# Fitting a minibinder to an HxlR-family regulator

The surface this binder covered has two parts: a helical face rich in lysine and arginine, and a pair of strands joined by a proline-rich loop. It belongs to an HxlR-family transcriptional regulator from Bacillota.

Target sequence: MIIKPQYCQIQDALSILVGKWKPIILLYLMSEGTMRYGEFKKALVGITPKMLTSQLRDLEEEGFISRKVYPEVPPKVEYSITEYGMTLKPILVAMHDWGTKHIIRRSEM

Starting 70-residue minibinder: MSVYEKIYEKVYEIGRERFAEIFDKRMDEDASAVLKALGVESDDYDDDDVWELFIAVEDAYDEIIDYAMR

Folding the sequences together gives this model.
Amino acid sequence: MIIKPQYCQIQDALSILVGKWKPIILLYLMSEGTMRYGEFKKALVGITPKMLTSQLRDLEEEGFISRKVYPEVPPKVEYSITEYGMTLKPILVAMHDWGTKHIIRRSEM
Amino acid sequence: MSVYEKIYEKVYEIGRERFAEIFDKRMDEDASAVLKALGVESDDYDDDDVWELFIAVEDAYDEIIDYAMR
Repeated sequence: MIIKPQYCQIQDALSILVGKWKPIILLYLMSEGTMRYGEFKKALVGITPKMLTSQLRDLEEEGFISRKVYPEVPPKVEYSITEYGMTLKPILVAMHDWGTKHIIRRSEM
Repeated sequence: MSVYEKIYEKVYEIGRERFAEIFDKRMDEDASAVLKALGVESDDYDDDDVWELFIAVEDAYDEIIDYAMR
């Protein structure tokens, strides 16, 4: 069987998660369940409002997270991971495990 | 009247397209800049909460504004 690199979906899959923040946002939601914009800003030290807003919108557009608005006073907006977004968990865990081992390997040169 | 009620009224008044234009131009700024452009004055608000509302209003204007103004 010949796998033609130009048709491989791994490049598209990586482009969905490329960036410093998207994997971390997903991991926080997998761990915490539901989070608000301010909680993300506190947890993701150094992220700008523009970056956080764009990352959350991208993840929502892909169907990985959902946003729920409670139009009370003061209003409450909550972000949660979707069932589809949870399908990324084994992939993110595997990436974390590999990355941890790689960094240790490097430090033991 | 709370800053949130003032925002709802002003955004309802100017409409979805005008609000989006105001907010999109100021994505590198903070909530106070957007409030100023809307003509909403308040010293008693959480910047992150207000920013969160702006995002939600831009993304789901009809759901939020129609519900809030009914």

All structures and binding outcomes here were computed, not measured.

At the start, the binder's fourth helix lay across target Tyr37 and Val77, with helices 1, 2 and 5 touching the surrounding surface. A script chose the mutations, applying each pair to the best binder so far, called the baseline. Only improvements were carried forward.

## Tyr4Leu/Glu52Met

Relative to the baseline, Tyr4Leu/Glu52Met weakened the predicted association. Binder Tyr4 had rested on target Pro74, while Glu52 had formed a salt bridge with target Arg36, which methionine cannot do. The mutant could not be placed reliably, so its contacts are unknown.

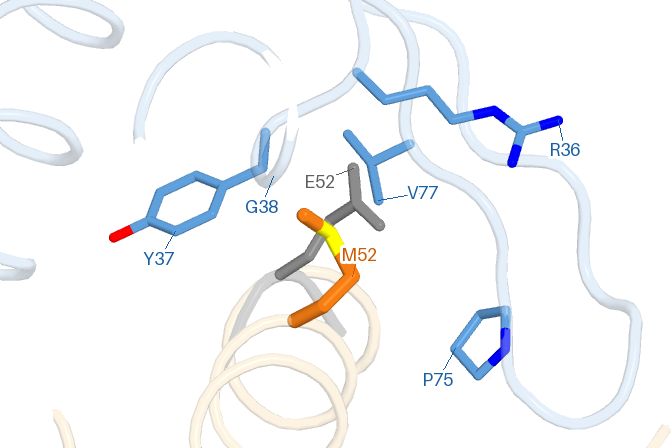
Glu52Met, with the old side chain in gray, the new one in orange, and target residues including Arg36, Tyr37 and Val77 in blue. In every panel, a dashed line is a polar contact in that particular model; a bond that most other predictions lack is treated as absent in the text.

## Glu52Asp/Glu63Ile

When Glu52Asp/Glu63Ile was introduced, the modelled complex was tighter. The shorter Asp52 kept the salt bridge to target Arg36 and hydrogen-bonded to the target backbone at Val77 instead of Tyr37. On helix 5, Ile63 met target Pro71, where glutamate had made no lasting contact. Either change could have helped, and both entered the baseline.

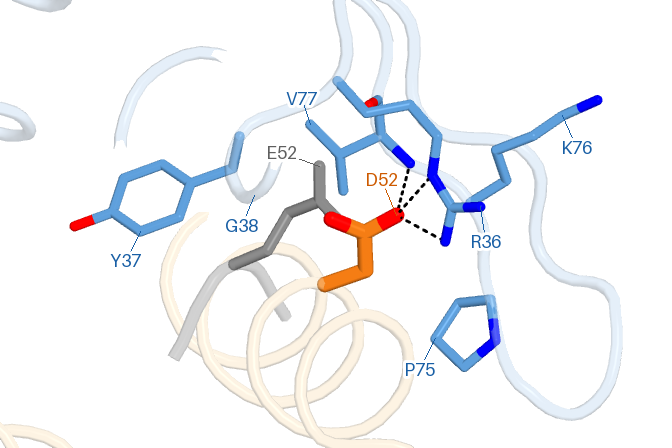
Glu52Asp beside target Arg36, Tyr37, Lys76 and Val77.

## Asp48His/Leu53Gly

What Asp48His/Leu53Gly did to predicted binding was weaken it sharply. His48 still touched target Lys42 but lacked aspartate's salt bridge to it, and glycine gave up leucine's contact with target Pro75. Glycine may also have destabilized helix 4.

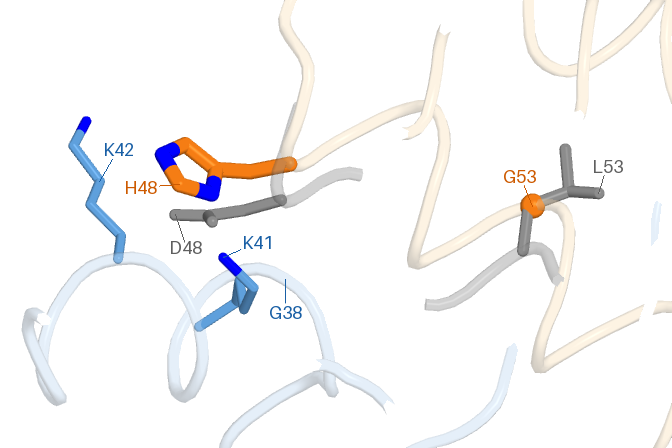
Asp48His/Leu53Gly with target Gly38, Lys41 and Lys42, the old binder laid onto the new pose.

## Ile55Thr/Glu58Asp

Computed binding strength for Ile55Thr/Glu58Asp was lower than for the baseline. Thr55 kept isoleucine's contact with target Tyr37 but lost Val77, and Asp58 dropped the salt bridge to target Arg57. Both replacements may have been too short.

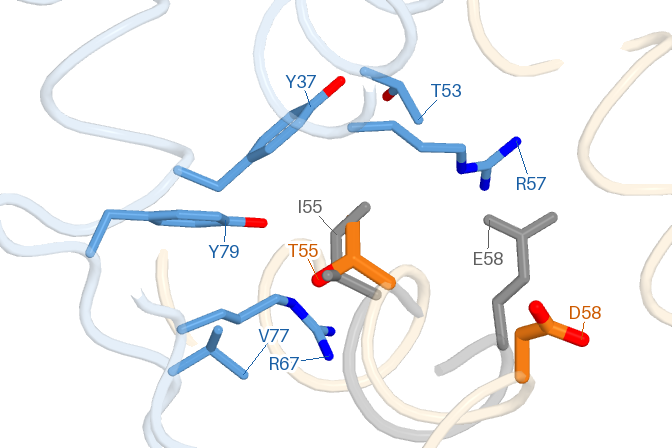
Ile55Thr/Glu58Asp near target Tyr37, Arg57 and Val77.

## Asp24Glu/Ile63Thr

For Asp24Glu/Ile63Thr, the affinity prediction was a decline from the baseline. Position 24, on helix 2, lost its backbone hydrogen bond to target Lys50. Thr63 still met target Pro71, though it offers a proline ring less nonpolar surface than isoleucine does.

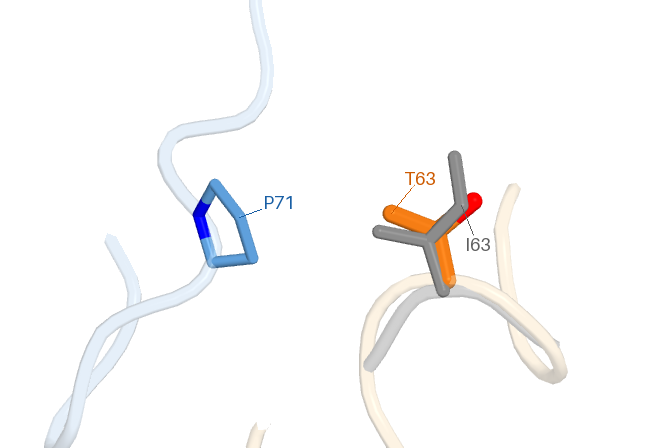
Ile63Thr beside target Pro71.

## Asp30Gly/Tyr67Phe

Introducing Asp30Gly/Tyr67Phe raised predicted binding, and both mutations were kept. The contacts at these sites do not explain why. Binder loop position 30 stayed clear of the target, and Phe67 on helix 5 covered target Pro71, Glu72 and Val73 just as tyrosine had. Elsewhere, binder Asp59 gained a salt bridge to target Arg57.

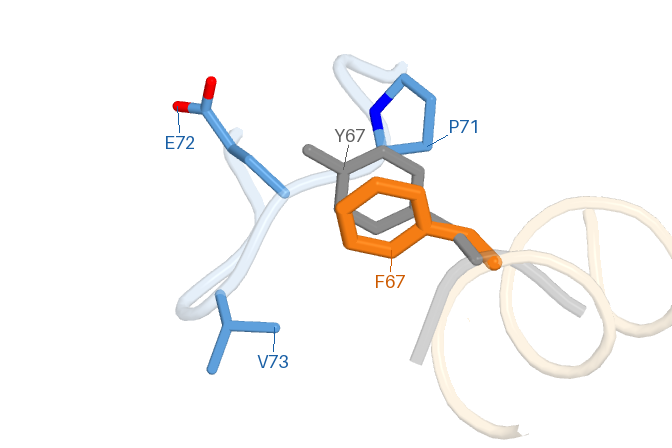
Tyr67Phe against target Pro71, Glu72 and Val73.

## Ile55Tyr/Ala56Val

Compared with the baseline, Ile55Tyr/Ala56Val greatly weakened the modelled association. Binder Ile55 had fitted against target Tyr37 and Val77, and Ala56 against target Pro75. No dependable structure emerged, perhaps because the larger side chains crowded this stretch of helix 4.

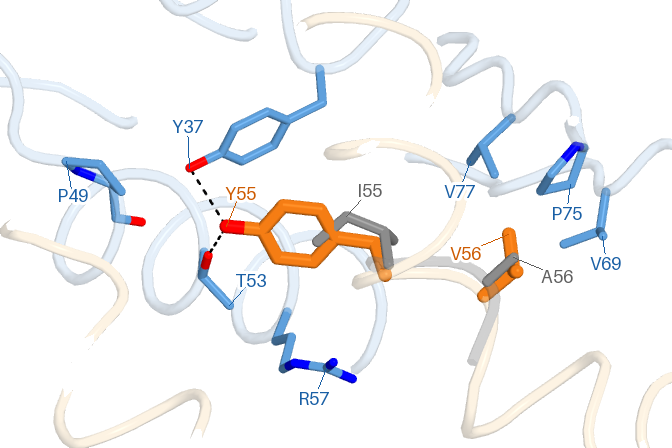
Ile55Tyr/Ala56Val among target Tyr37, Pro75 and Val77.

## Tyr4Arg/Asp28Glu

With Tyr4Arg/Asp28Glu in place, the predicted complex was far weaker, and its arrangement was uncertain. Binder Tyr4 had covered target Pro74, and Asp28 had hydrogen-bonded to the backbone of target Lys50. Arginine may suit the proline poorly, and glutamate may overshoot that bond.

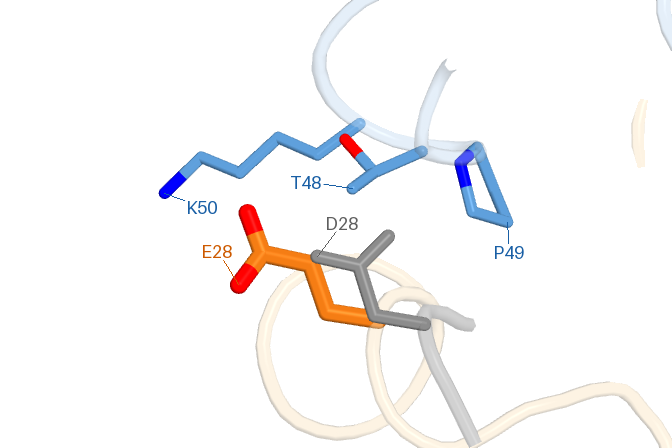
Asp28Glu near target Thr48, Pro49 and Lys50.

## Glu5Tyr/Phe67Tyr

Predicted binding strength for Glu5Tyr/Phe67Tyr seemed about level with the baseline. Tyr5 settled onto target Val73, which glutamate had only grazed, and Tyr67 kept phenylalanine's contacts. Binder Tyr8 lost its hydrogen bond to the backbone of target Glu72, possibly cancelling any gain. Neither mutation was kept.

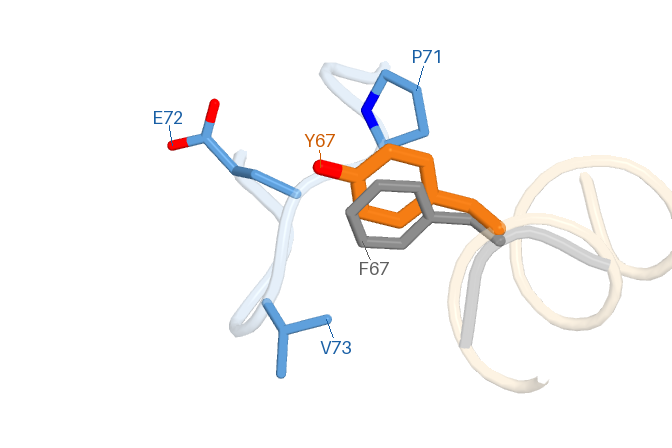
Phe67Tyr against target Pro71, Glu72 and Val73.

## Leu53Val/Phe67Arg

For Leu53Val/Phe67Arg, computed affinity showed no real departure from the baseline, which stayed in place. Val53 still reached target Pro75, while Arg67 held target Pro71 but let go of Glu72 and Val73. An aromatic ring at binder position 67 therefore appeared dispensable.

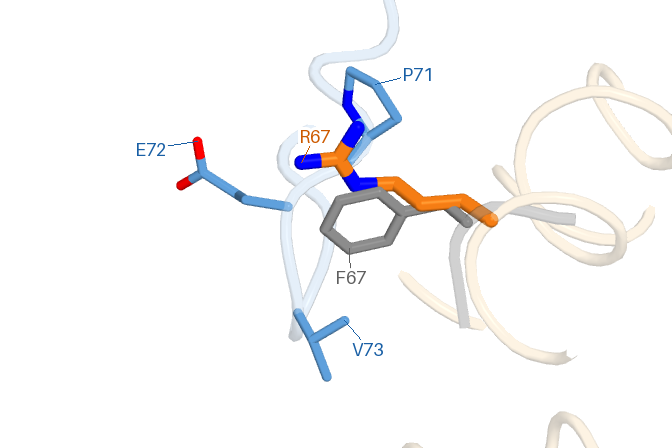
Phe67Arg beside target Pro71, Glu72 and Val73.

## Asp28Asn/Asp59Tyr

Introducing Asp28Asn/Asp59Tyr raised modelled binding. Asn28 kept the hydrogen bond to the backbone of target Lys50 and added contact with Thr48. On helix 4, Tyr59 traded salt bridges with target Arg57 and Arg67 for a ring lying against Arg67 and Val69 and a hydrogen bond to target Glu60. Removing a negative charge near that glutamate may also have helped. Both mutations joined the baseline.

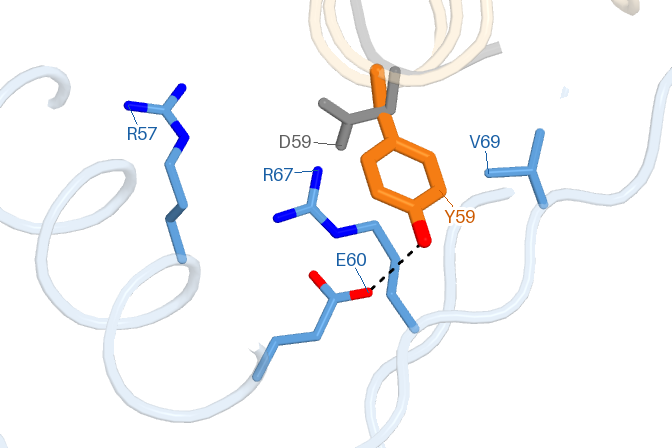
Asp59Tyr among target Arg57, Glu60, Arg67 and Val69.

## Asn28Leu/Ala56Phe

Relative to the baseline, Asn28Leu/Ala56Phe severely weakened the predicted association and left no trustworthy structure. Leucine's side chain cannot hydrogen-bond to the target backbone at Lys50, and phenylalanine may not fit where alanine met target Pro75.

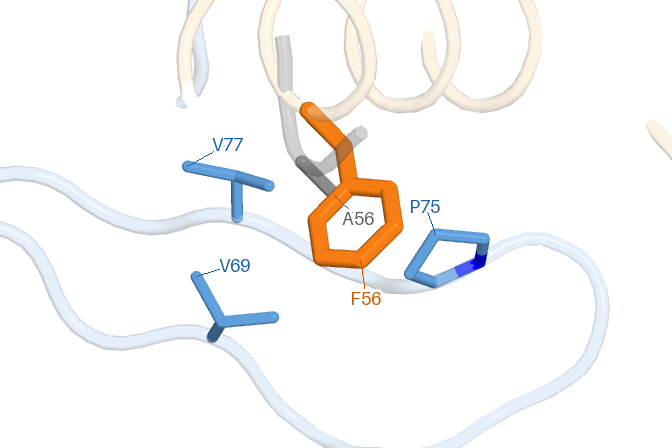
Ala56Phe near target Val69, Pro75 and Val77.

## Ile55Glu/Phe67Tyr

When Ile55Glu/Phe67Tyr was introduced, the computed complex was much weaker. Glu55 kept isoleucine's contacts and added hydrogen bonds to target Thr53 and Tyr79, but binder Glu58 lost its salt bridge to target Arg57. Tyr67 added contact with target Val73 and had been tolerated earlier, so burying a charge at position 55 was the likelier cost.

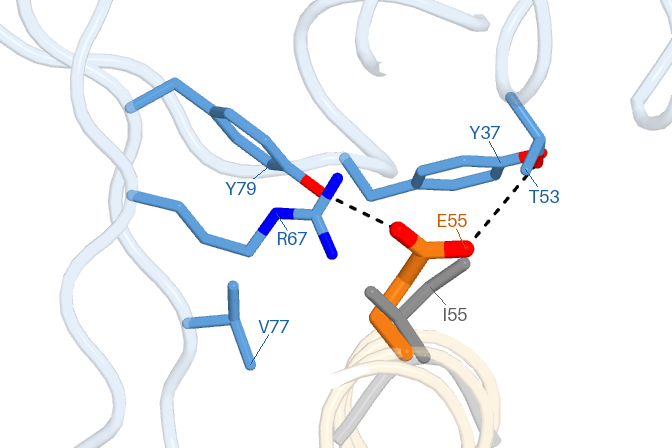
Ile55Glu among target Tyr37, Thr53, Val77 and Tyr79.

## Asp24Arg/Asp52Glu

The predicted effect of Asp24Arg/Asp52Glu was to weaken binding greatly. Arg24 gave up a salt bridge with target Lys50 and put a positive charge near target Arg57, probably repelling it. Glu52 preserved aspartate's contacts, although binder Tyr8 lost hold of target Glu72 and Pro75.

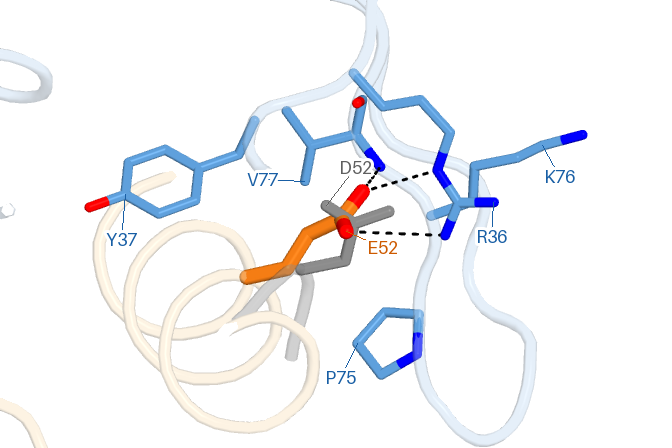
Asp52Glu beside target Arg36, Lys76 and Val77.

## Ala56Asp/Ile64Val

Modelled binding strength for Ala56Asp/Ile64Val was far below the baseline. Asp56 only brushed target Pro75, where alanine had sat closely, and Val64 lost isoleucine's contacts with target Val69 and Pro71. A charge facing nonpolar surface and a shorter reach from helix 5 could both have contributed.

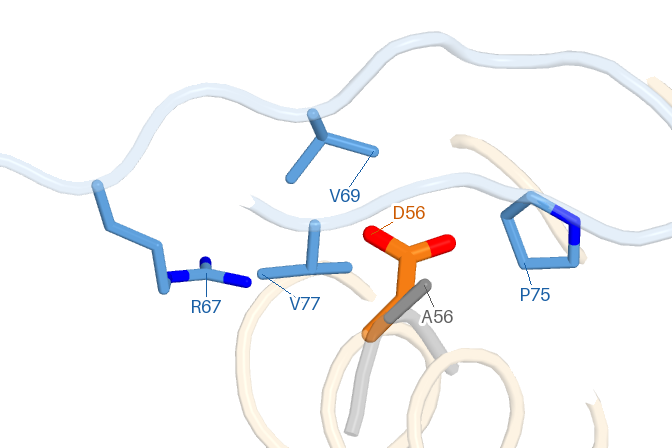
Ala56Asp near target Arg67, Val69, Pro75 and Val77.

## Asp52Leu/Glu58Arg

For Asp52Leu/Glu58Arg, the affinity prediction was a steep decline. The mutations removed the acids that had paired with target Arg36 and Arg57. Lost charge complementarity is a plausible cause, though there was no reliable complex to inspect.

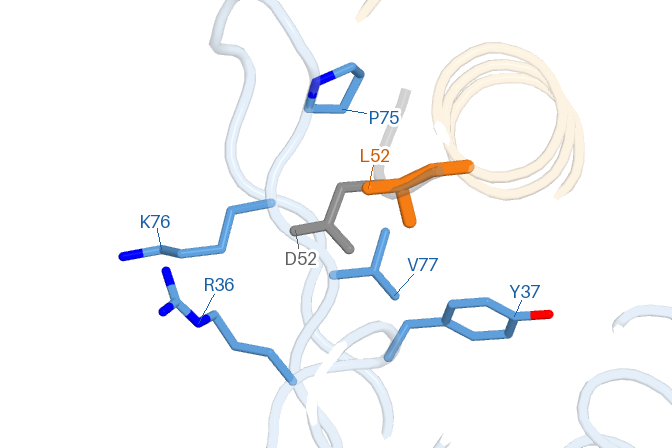
Asp52Leu beside target Arg36, Lys76 and Val77.

## Asp52Tyr/Tyr59Gln

Introducing Asp52Tyr/Tyr59Gln lowered expected binding by a wide margin, and the binder's position was unresolved. Tyr52 had no charge to offer target Arg36, and Gln59 lacked the ring that had covered target Arg67 and Val69.

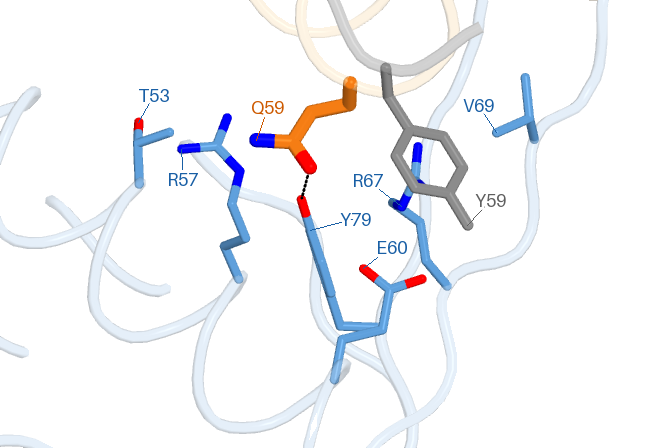
Tyr59Gln among target Glu60, Arg67 and Val69.

## Asp52Val/Ile55Gln

Against the baseline, Asp52Val/Ile55Gln greatly weakened the computed association. Valine removed the acid facing target Arg36, while glutamine made the side chain facing target Tyr37 and Val77 polar. Either could have hurt, but the new contacts could not be established.

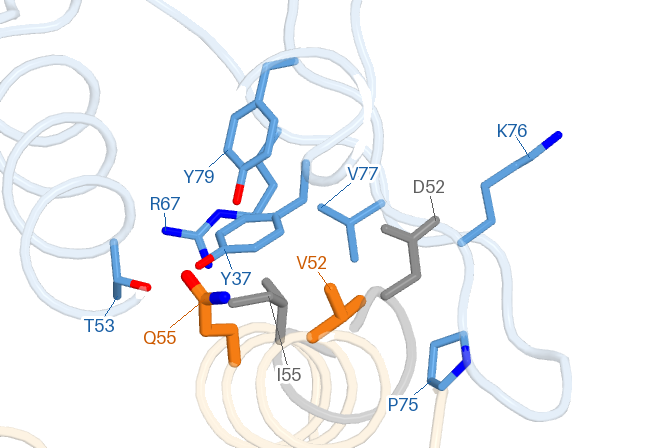
Asp52Val/Ile55Gln near target Tyr37, Lys76 and Val77.

## Asn28Asp/Asp52Glu

With Asn28Asp/Asp52Glu introduced, the predicted complex was weaker. Asp28 gained a salt bridge to target Lys50, while binder Asp24 switched from that lysine to target Arg57. Glu52 still paired with target Arg36 but leaned on Tyr37 instead of Lys76. Binder Tyr8 again lost target Glu72 and Pro75, suggesting that the longer acid disturbed the fit along the loop.

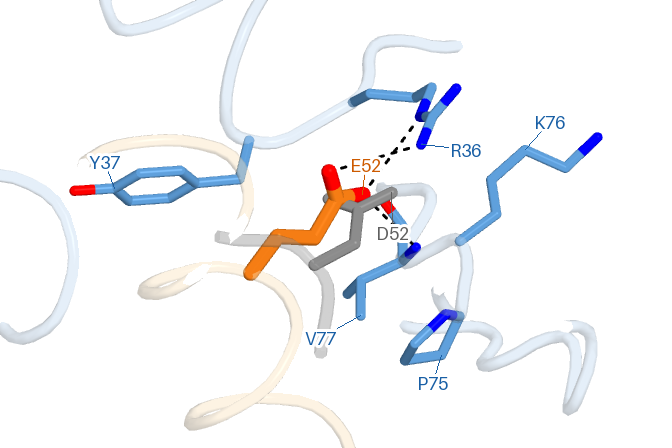
Asp52Glu with target Arg36, Tyr37, Lys76 and Val77.

## The final design

The best design carried Asp28Asn/Asp30Gly/Glu52Asp/Asp59Tyr/Glu63Ile/Tyr67Phe. It was predicted to bind far better than the start, with a confidently modelled interface.

Final sequence: MSVYEKIYEKVYEIGRERFAEIFDKRMNEGASAVLKALGVESDDYDDDDVWDLFIAVEYAYDIIIDFAMR

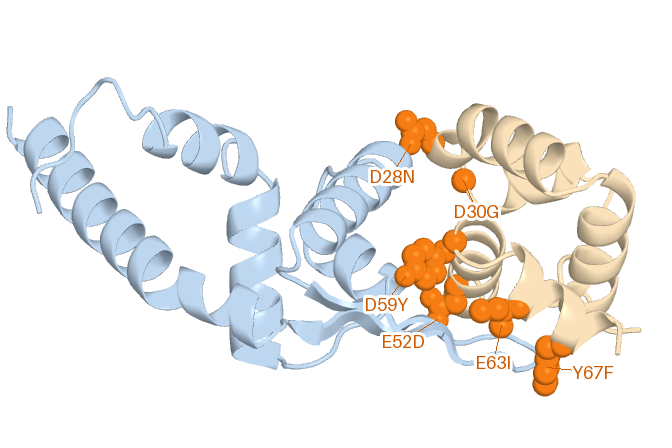
The whole final complex, with the target in pale blue, the binder in pale orange, and side chains that differ from the start as orange spheres.

## What this target wants from a binder

The predictions favor an interface carried by helix 4, with a nonpolar center and acids around it. Because mutations came in pairs, the preferences of single positions are inferences. In the center, binder Trp51 and Ile55 covered target Tyr37, while Leu53 and a small Ala56 met target Pro75. Binder Asp52 joined target Arg36 to a hydrogen bond with the Val77 backbone, and binder Asp24, Asp48, Asp49 and Glu58 paired with target Lys50, Lys42, Arg36 and Arg57, respectively.

Toward the edges, the predictions favor a short hydrogen-bonding side chain at binder position 28 together with tyrosine at 59. Binder Tyr4, Tyr8, Ile64 and Phe67 lined the target's proline-rich loop, although position 67 also appeared to accept tyrosine or arginine.

The predictions argue against replacing or lengthening the aspartate at binder position 52, putting polar or aromatic residues at 55, enlarging 56, or reversing the charge at 24 or 58. Extra hydrogen bonds did not guarantee a better design, particularly when they brought a charge into the nonpolar center.